Side-chain replacements in a nanobody designed against HspQ

The target was heat shock protein HspQ from Kordiimonas.

Target sequence: MAKIHIAQFAPGQIVKHTAFGYRALIFDVDATYSQSPEWYDIMAEGKPRKDRPWYHILVDGEDHTTYVAECNLEICHETDCFEHPMMDSLFDPAAHSVSDYAARFVVN

Starting nanobody, numbered sequentially like the target: QVQLQESGGGLVQPGGSLRLSCAASGDVFSIHLTGWYRQSPGKQRELVATILNNGRIIHVYSVKGRFTISRENAKNAWYLQMNSLKPEDTGVYYCHADLPFGPISWGQGTQVTVSS

Predicted structure:
């Protein structure tokens, strides 16, 4: 029986990348690594464990997204003024407070 | 670098249907997620639907239940089935592919016009 590792972060939460320092807004969570083996070999610096949570994130101030292992994320205390073109479409624009984003995240 | 080609747009009456297609070529193994945006006249480009490589689908509320996105990984293609079309769905539809560390790859756009 595979052990289930509880995700430390949730959709709607702003976090910081431990190595690169950028802020990220989480919009989805995988219990384990879900991209291709080729993506892992090319993009997953430091070869983080695949059997832990991985996060789909919006990169602050950019127009792209990426995929990050839990061990490369930490709590971010600066949650103001996050900017991303997908943010309003993925989250309710009426709730601009970071604390409110998770309650309005649309996943289907 | 990734190149994207849309097809399937056109003129349709209200209540009609269209199916948009996007084909990707180039360095497709780096793609994180794919989907469709649209831009209506006088408005900003907005997300319509996206599909993650884990198969999870995200729609915006205005199209939920009417549009269906799907992905064919073997062909590096994804599709937008648009049903029950309304005049407010008129716009240019762009497929996109997100790559880590940017930039987003965009198609050139296909016009969808819903008019009686």
């Amino acid at each position: 029986m595979a052990k289930i590792h509880i995700a430390q972060f949730a959709p709607g939460q702003i976090v910081k990348h431990t190595a690169f320092g950028y802020r990220a807004l989480i919009f989805d969570v995988d219990a384990t690594y879900s991209q291709s083996p080729e993506w892992y070999d090319i993009m997953a610096e430091g070869k983080p464990r695949k059997d832990r949570p991985w996060y789909h994130i919006l990169v602050d101030g950019e127009d792209h997204t990426t995929y990050v292992a839990e061990c490369n994320l930490e709590i971010c205390h600066e949650t103001d003024c996050f900017e991303h073109p997908m943010m309003d479409s993925l989250f309710d624009p009426a709730a601009h407070s970071v604390s409110d984003y998770a309650a309005r995240f649309v996943v289907n | 670098q990734v190149q994207l080609q849309e097809s399937g747009g056109g003129l349709v009456q209200p209540g009609g249907s269209l199916r948009l297609s996007c084909a990707a070529s180039g360095d497709v193994f780096s793609i994180h997620l794919t989907g469709w945006y649209r831009q209506s006249p006088g408005k900003q480009r907005e997300l319509v639907a996206t599909i993650l490589n884990n198969g999870r689908i995200i729609h915006v509320y205005s199209v939920k239940g009417r549009f269906t996105i799907s992905r064919e990984n073997a062909k590096n293609a994804w599709y937008l089935q648009m049903n029950s079309l309304k005049p407010e769905d008129t716009g240019v539809y762009y497929c996109h592919a997100d790559l880590p560390f940017g930039p987003i790859s965009w198609g050139q756009g296909t016009q969808v016009t819903v008019s009686s």

All structures and effects on binding described here were computed, and none was measured.

1. The first variant carried R56W + F101L. In the starting nanobody, the initial baseline, R56 of CDR2 formed salt bridges with target D28 and D30, hydrogen-bonded to the backbone of target V29 and lay against target V107. F101 of CDR3 contacted target M43. Predicted affinity was far lower, and the baseline was kept. The variant could not be placed reliably. Tryptophan cannot pair with acidic residues as arginine does, although the leucine may also have contributed.

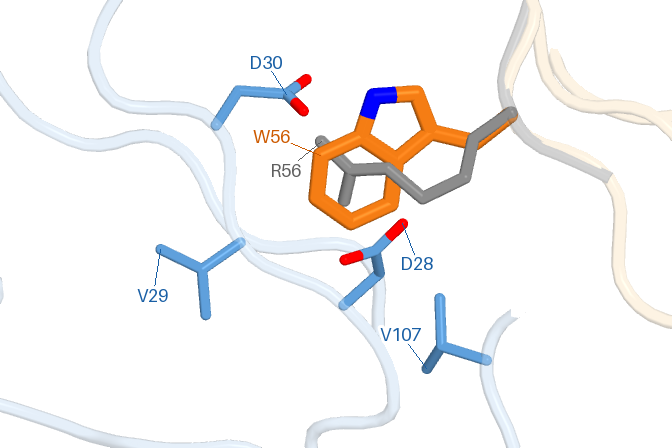
R56W laid onto the earlier design's pose near target D28, V29, D30 and V107, with the old side chain gray, the new one orange and target residues blue. Here and below, any dashes link polar atoms that lie close in one sampled model; the text counts only contacts that most of the models share.

2. N53G + I104T altered CDR2, where N53 hydrogen-bonded to target Q35, and CDR3, where I104 rested against target D63 and H64. The result was a predicted gain, and this variant became the baseline. G53 reached target Q35 through its backbone, while T104 hydrogen-bonded to both the side chain and backbone of target D63. Binder H32 also gained a bond to Q35. A hydroxyl plausibly suits an aspartate neighbor better than a hydrocarbon does, but neither replacement was tested alone.

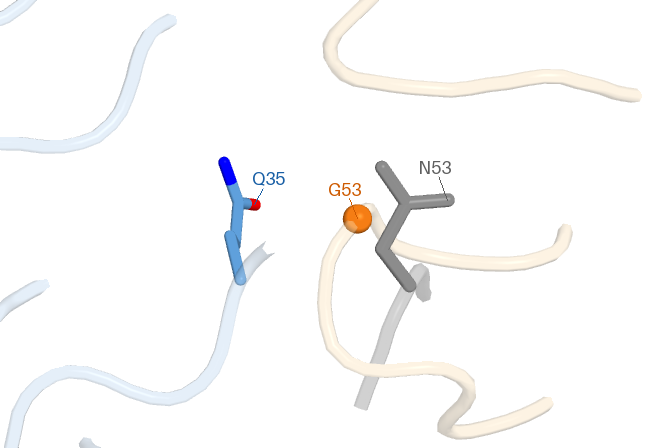
N53G beside target Q35.

3. N54H + R56Y changed neighboring CDR2 residues. N54 had hydrogen-bonded to target D30 and H56, and binder R56 had paired with target D28 and D30. The variant was predicted to bind much worse and was dropped. No dependable pose emerged. Losing the positive charge beside the aspartates was a likely cause, possibly compounded by crowding from the two rings.

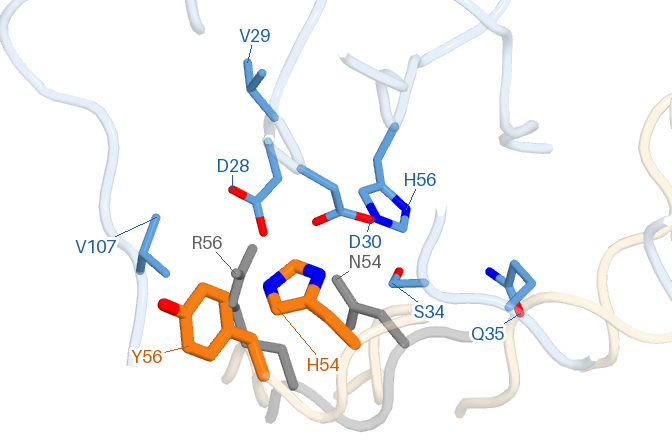
N54H + R56Y with target D28, D30, S34, H56 and V107.

4. F29L + G102R replaced a CDR1 phenylalanine that leaned on target E38 and a CDR3 glycine with no persistent target contact. Predicted affinity was higher, so both replacements were carried forward. L29 settled against target I42, R102 only grazed target D63 and H64, and binder G53 lost its bond to target Q35. Leucine may fit the helix around I42 better, or arginine may favor the nearby acidic surface; their effects could not be separated.

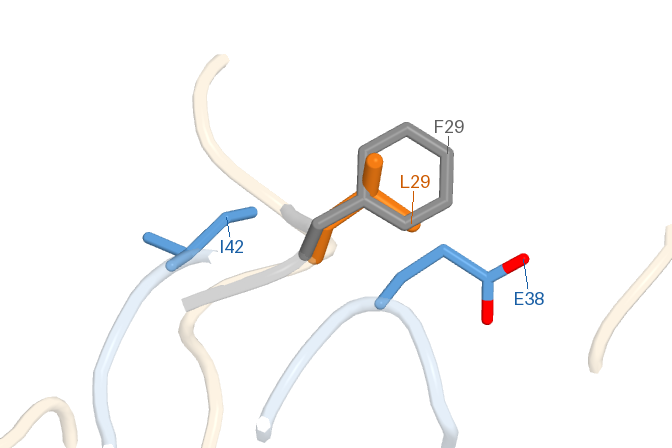
F29L near target E38 and I42.

5. In P100R + P103S, both CDR3 prolines were exchanged. P100 had sat against target M43 and T66, whereas P103 had only brushed target D63. A large predicted loss left the baseline in place. The binding geometry was uncertain. Proline restricts the backbone, so the loop may have lost its shape, and a long, charged arginine may have fitted poorly beside the methionine.

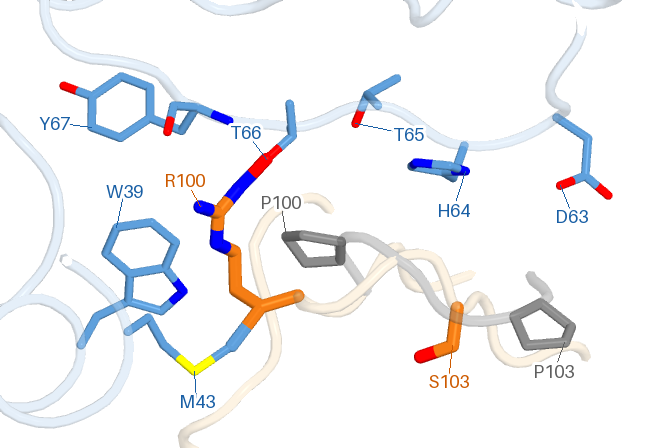
P100R + P103S with target W39, M43, D63 and T66.

6. D98Y changed a CDR3 aspartate that lay against target H64 and hydrogen-bonded to the side chain and backbone of target T65. Predicted affinity fell sharply, and the replacement was not retained. Y98 touched target D63, T65 and M86 but made none of those hydrogen bonds. This suggested that contact from a large ring could not substitute for a short carboxylate anchored on T65.

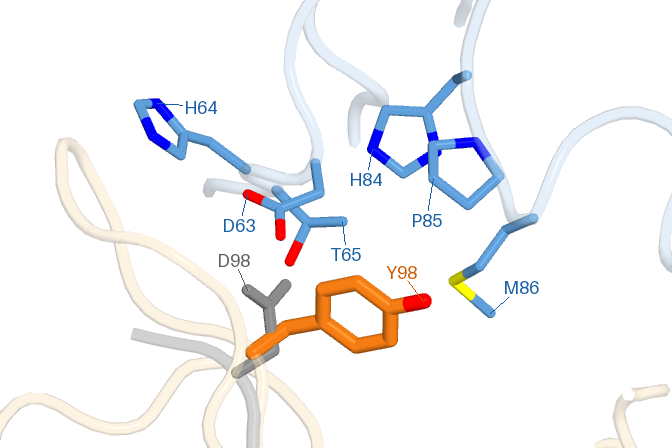
D98Y among target D63, H64, T65 and M86.

7. The next variant was H32A + D98Q. H32 of CDR1 had hydrogen-bonded to target Q35, H56 and T65 and pressed against target T66 and Y67, while D98 also bonded to T65. It was predicted to bind far worse, and the baseline stood. Its placement on the target was unresolved. Alanine has no polar side chain and glutamine is longer than aspartate and uncharged, so both links to T65 may have been disrupted.

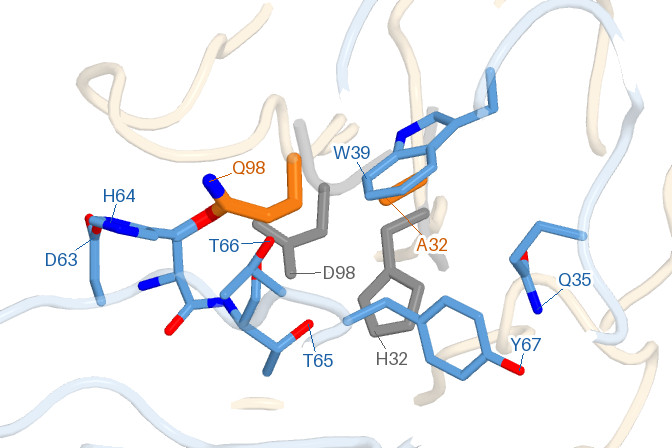
H32A + D98Q with target Q35, T65, T66 and Y67.

8. D98H + P100S replaced the aspartate bonded to target T65 and the proline touching target M43 and T66. Predicted affinity was much lower, and neither replacement was kept. With no trustworthy pose, the cause could only be inferred. Histidine lacks the carboxylate, and serine offers less nonpolar surface and backbone restraint than proline.

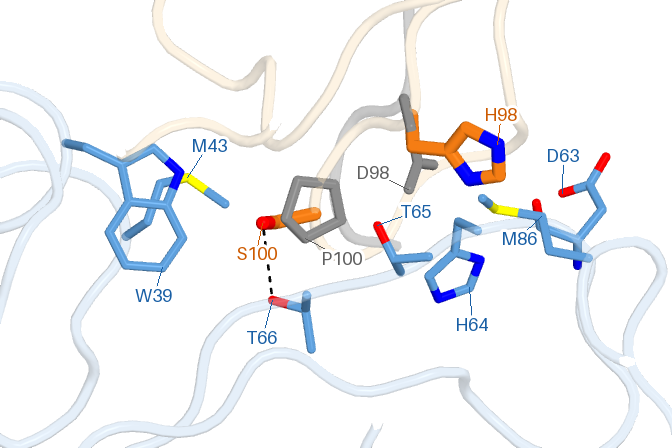
D98H + P100S near target M43, H64, T65 and T66.

9. D98Q + T104N involved the CDR3 residues that hydrogen-bonded to target T65 and to the backbone of target D63, respectively. This pair gave a large predicted loss and was set aside. The modelled complex was too uncertain to assign contacts. Both new residues could form hydrogen bonds, which suggested that polarity alone was insufficient at one or both positions.

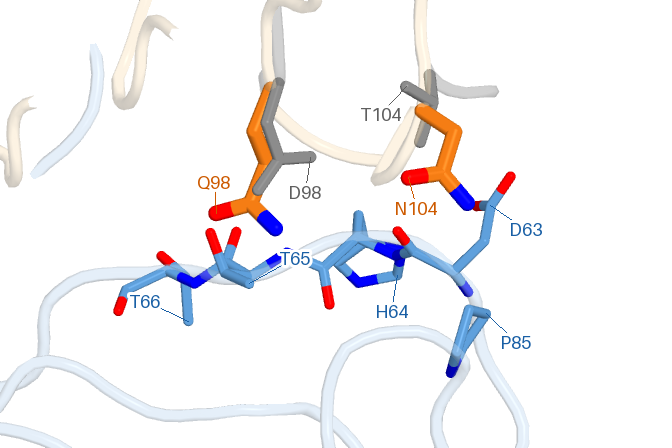
D98Q + T104N laid onto the earlier design's pose beside target D63, H64 and T65.

10. I58W + D98Y combined a change in CDR2, where I58 nestled against target L90 and F105, with replacement of the aspartate at target T65. The variant was predicted to bind much worse, so the baseline was unchanged. It had no well-defined binding mode. Because D98Y alone had already caused a large predicted loss, little could be concluded about tryptophan at position 58.

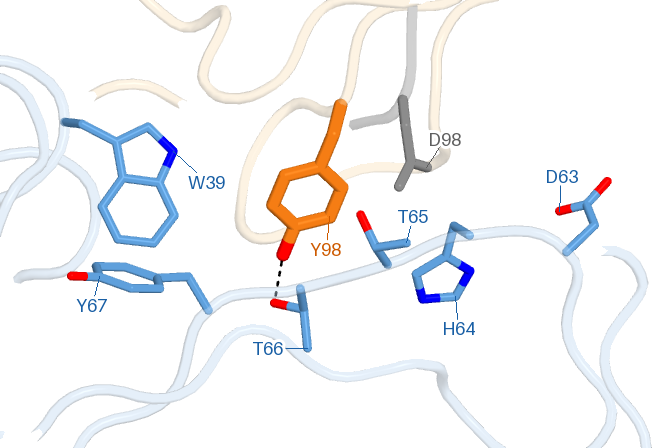
D98Y with target D63, H64, T65 and T66.

11. H32D exchanged only the histidine that bonded to target Q35, H56 and T65. Predicted affinity dropped steeply, and the variant was discarded. D32 retained the bond to Q35 but none of the histidine's other contacts, and binder I58 and D98 slipped away from target L90 and H64, respectively. Aspartate cannot ordinarily donate a side-chain hydrogen bond, and its charge may have been unwelcome on a face bearing target D28, D30 and D63.

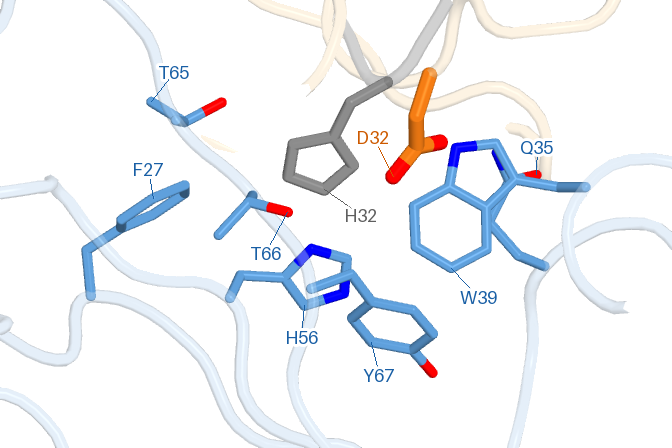
H32D among target Q35, H56, T65 and Y67.

12. H32I + L99Q replaced the same hydrogen-bonding histidine and a CDR3 leucine that scarcely reached target H64 and T65. The predicted loss was large, and the baseline remained. I32 lay against target Q35, W39 and Y67 without hydrogen bonds, and Q99 stayed marginal. The missing polar contacts at position 32 were the likelier explanation, although an effect of Q99 on the loop was not excluded.

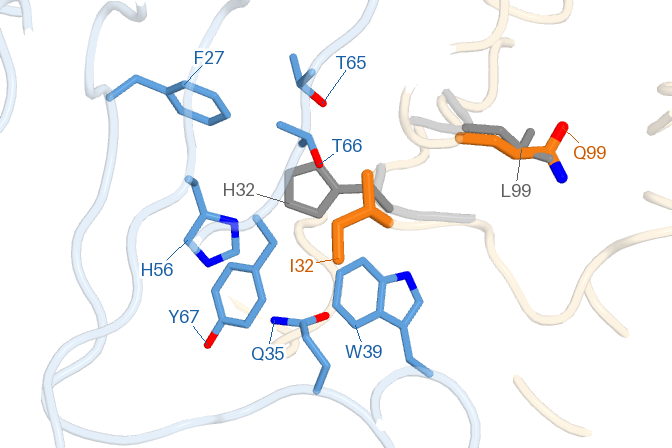
H32I + L99Q with target Q35, W39, T65 and Y67.

13. D98E lengthened by one methylene the side chain that contacted target H64 and bonded to target T65. Predicted affinity was far lower, and the aspartate was retained. No convincing pose was obtained. Since the charge was preserved, the result implied that the carboxylate had to sit at the right distance from the binder backbone.

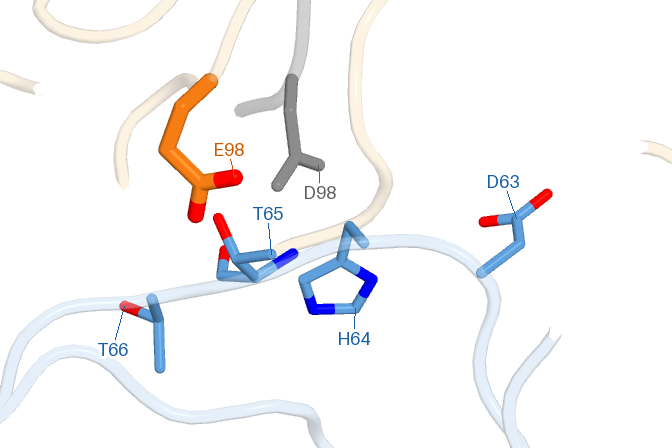
D98E beside target D63, H64, T65 and T66.

14. H32N put an amide in place of the ring that bonded to target Q35, H56 and T65 and touched target T66 and Y67. This variant was predicted to bind better and became the baseline. N32 kept the bonds to Q35 and T65 and the contact with T66, giving up H56 and Y67. Like histidine, and unlike aspartate or isoleucine, asparagine can both donate and accept hydrogen bonds. Its smaller size may have eased the fit, though the contacts alone did not explain the gain.

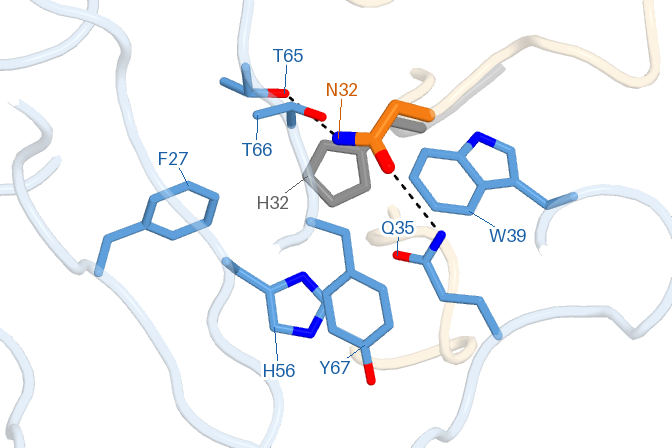
H32N among target Q35, H56, T65 and T66.

15. N54S + I57A shortened two CDR2 residues. N54 had bonded to target D30 and H56 and touched target S34, while I57 had only skimmed target V106, V107 and N108. Predicted affinity was essentially unchanged, and the baseline was kept. S54 retained just the S34 contact, A57 made no lasting contact, and the backbone of binder I31 gained a bond to target W39. The asparagine's bonds were apparently dispensable, or their loss was offset.

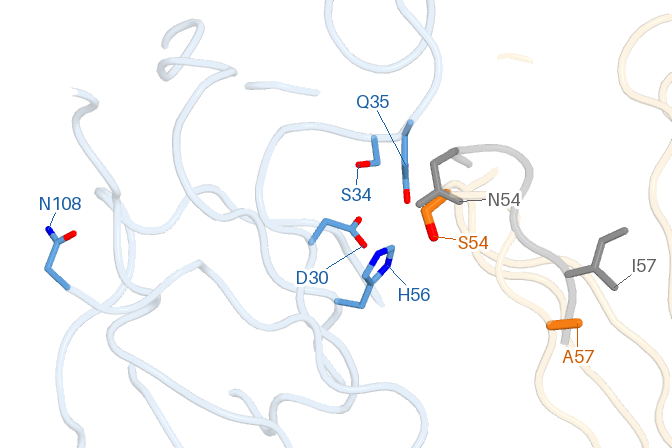
N54S + I57A with target D30, S34, H56 and N108.

16. N32G removed the side chain that bonded to target Q35 and T65 and touched target T66. A large predicted loss followed, and the asparagine stayed. G32 did not engage the target, and binder L33, R56 and I58 lost packing against target T65, D28 and L90, respectively. Small size was evidently not enough: the polar side chain probably helped to seat the surrounding interface.

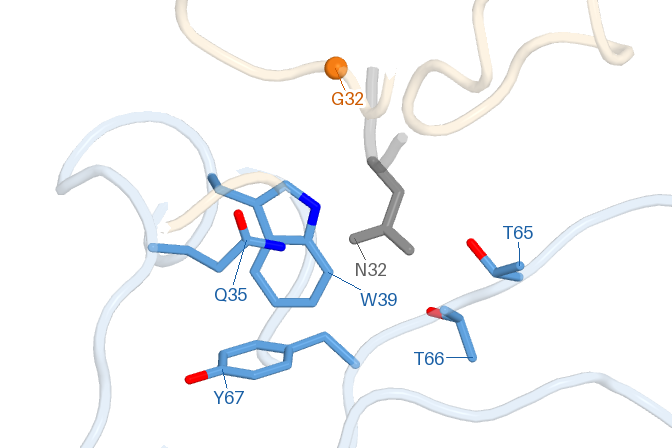
N32G near target Q35, T65 and T66.

The best design was variant 14, which carried F29L + H32N + N53G + G102R + I104T. It was predicted to bind far better than the starting nanobody, and its interface was modelled with confidence.

Final sequence: QVQLQESGGGLVQPGGSLRLSCAASGDVLSINLTGWYRQSPGKQRELVATILGNGRIIHVYSVKGRFTISRENAKNAWYLQMNSLKPEDTGVYYCHADLPFRPTSWGQGTQVTVSS

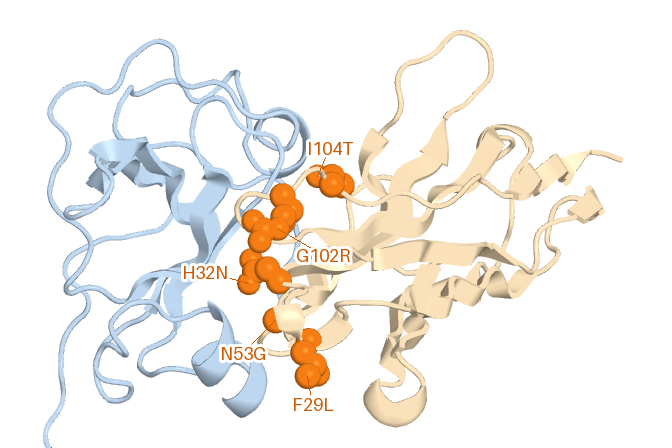
The final complex, with the target pale blue, the binder pale orange and side chains that differ from the start as orange spheres.

Overall, the predictions favored short, precisely placed polar side chains around target T65, with the clearest evidence at binder positions 32 and 98. Position 32 favored a neutral residue bonding to both target Q35 and T65, with asparagine ahead of histidine. Position 98 favored aspartate, and every variant that replaced it showed a large predicted loss.

Support for the other preferences came only from paired replacements. These favored R56 against target D28 and D30, P100 against target M43 and T66, T104 at target D63, and L29 against target E38 and I42. G53 and R102 accompanied predicted gains without a demonstrated role, while positions 54 and 57 tolerated smaller residues together.

In the final model, nonpolar side chains completed the interface: binder L33 met target M86, L52 met target F27, I58 met target F27, L90 and F105, and F101 met target Y22, V59 and H64. The predictions argued against lengthening or enlarging D98, placing a negative charge at position 32 or stripping away its hydrogen-bonding side chain, and, less certainly, exchanging R56 for an aromatic residue or removing P100.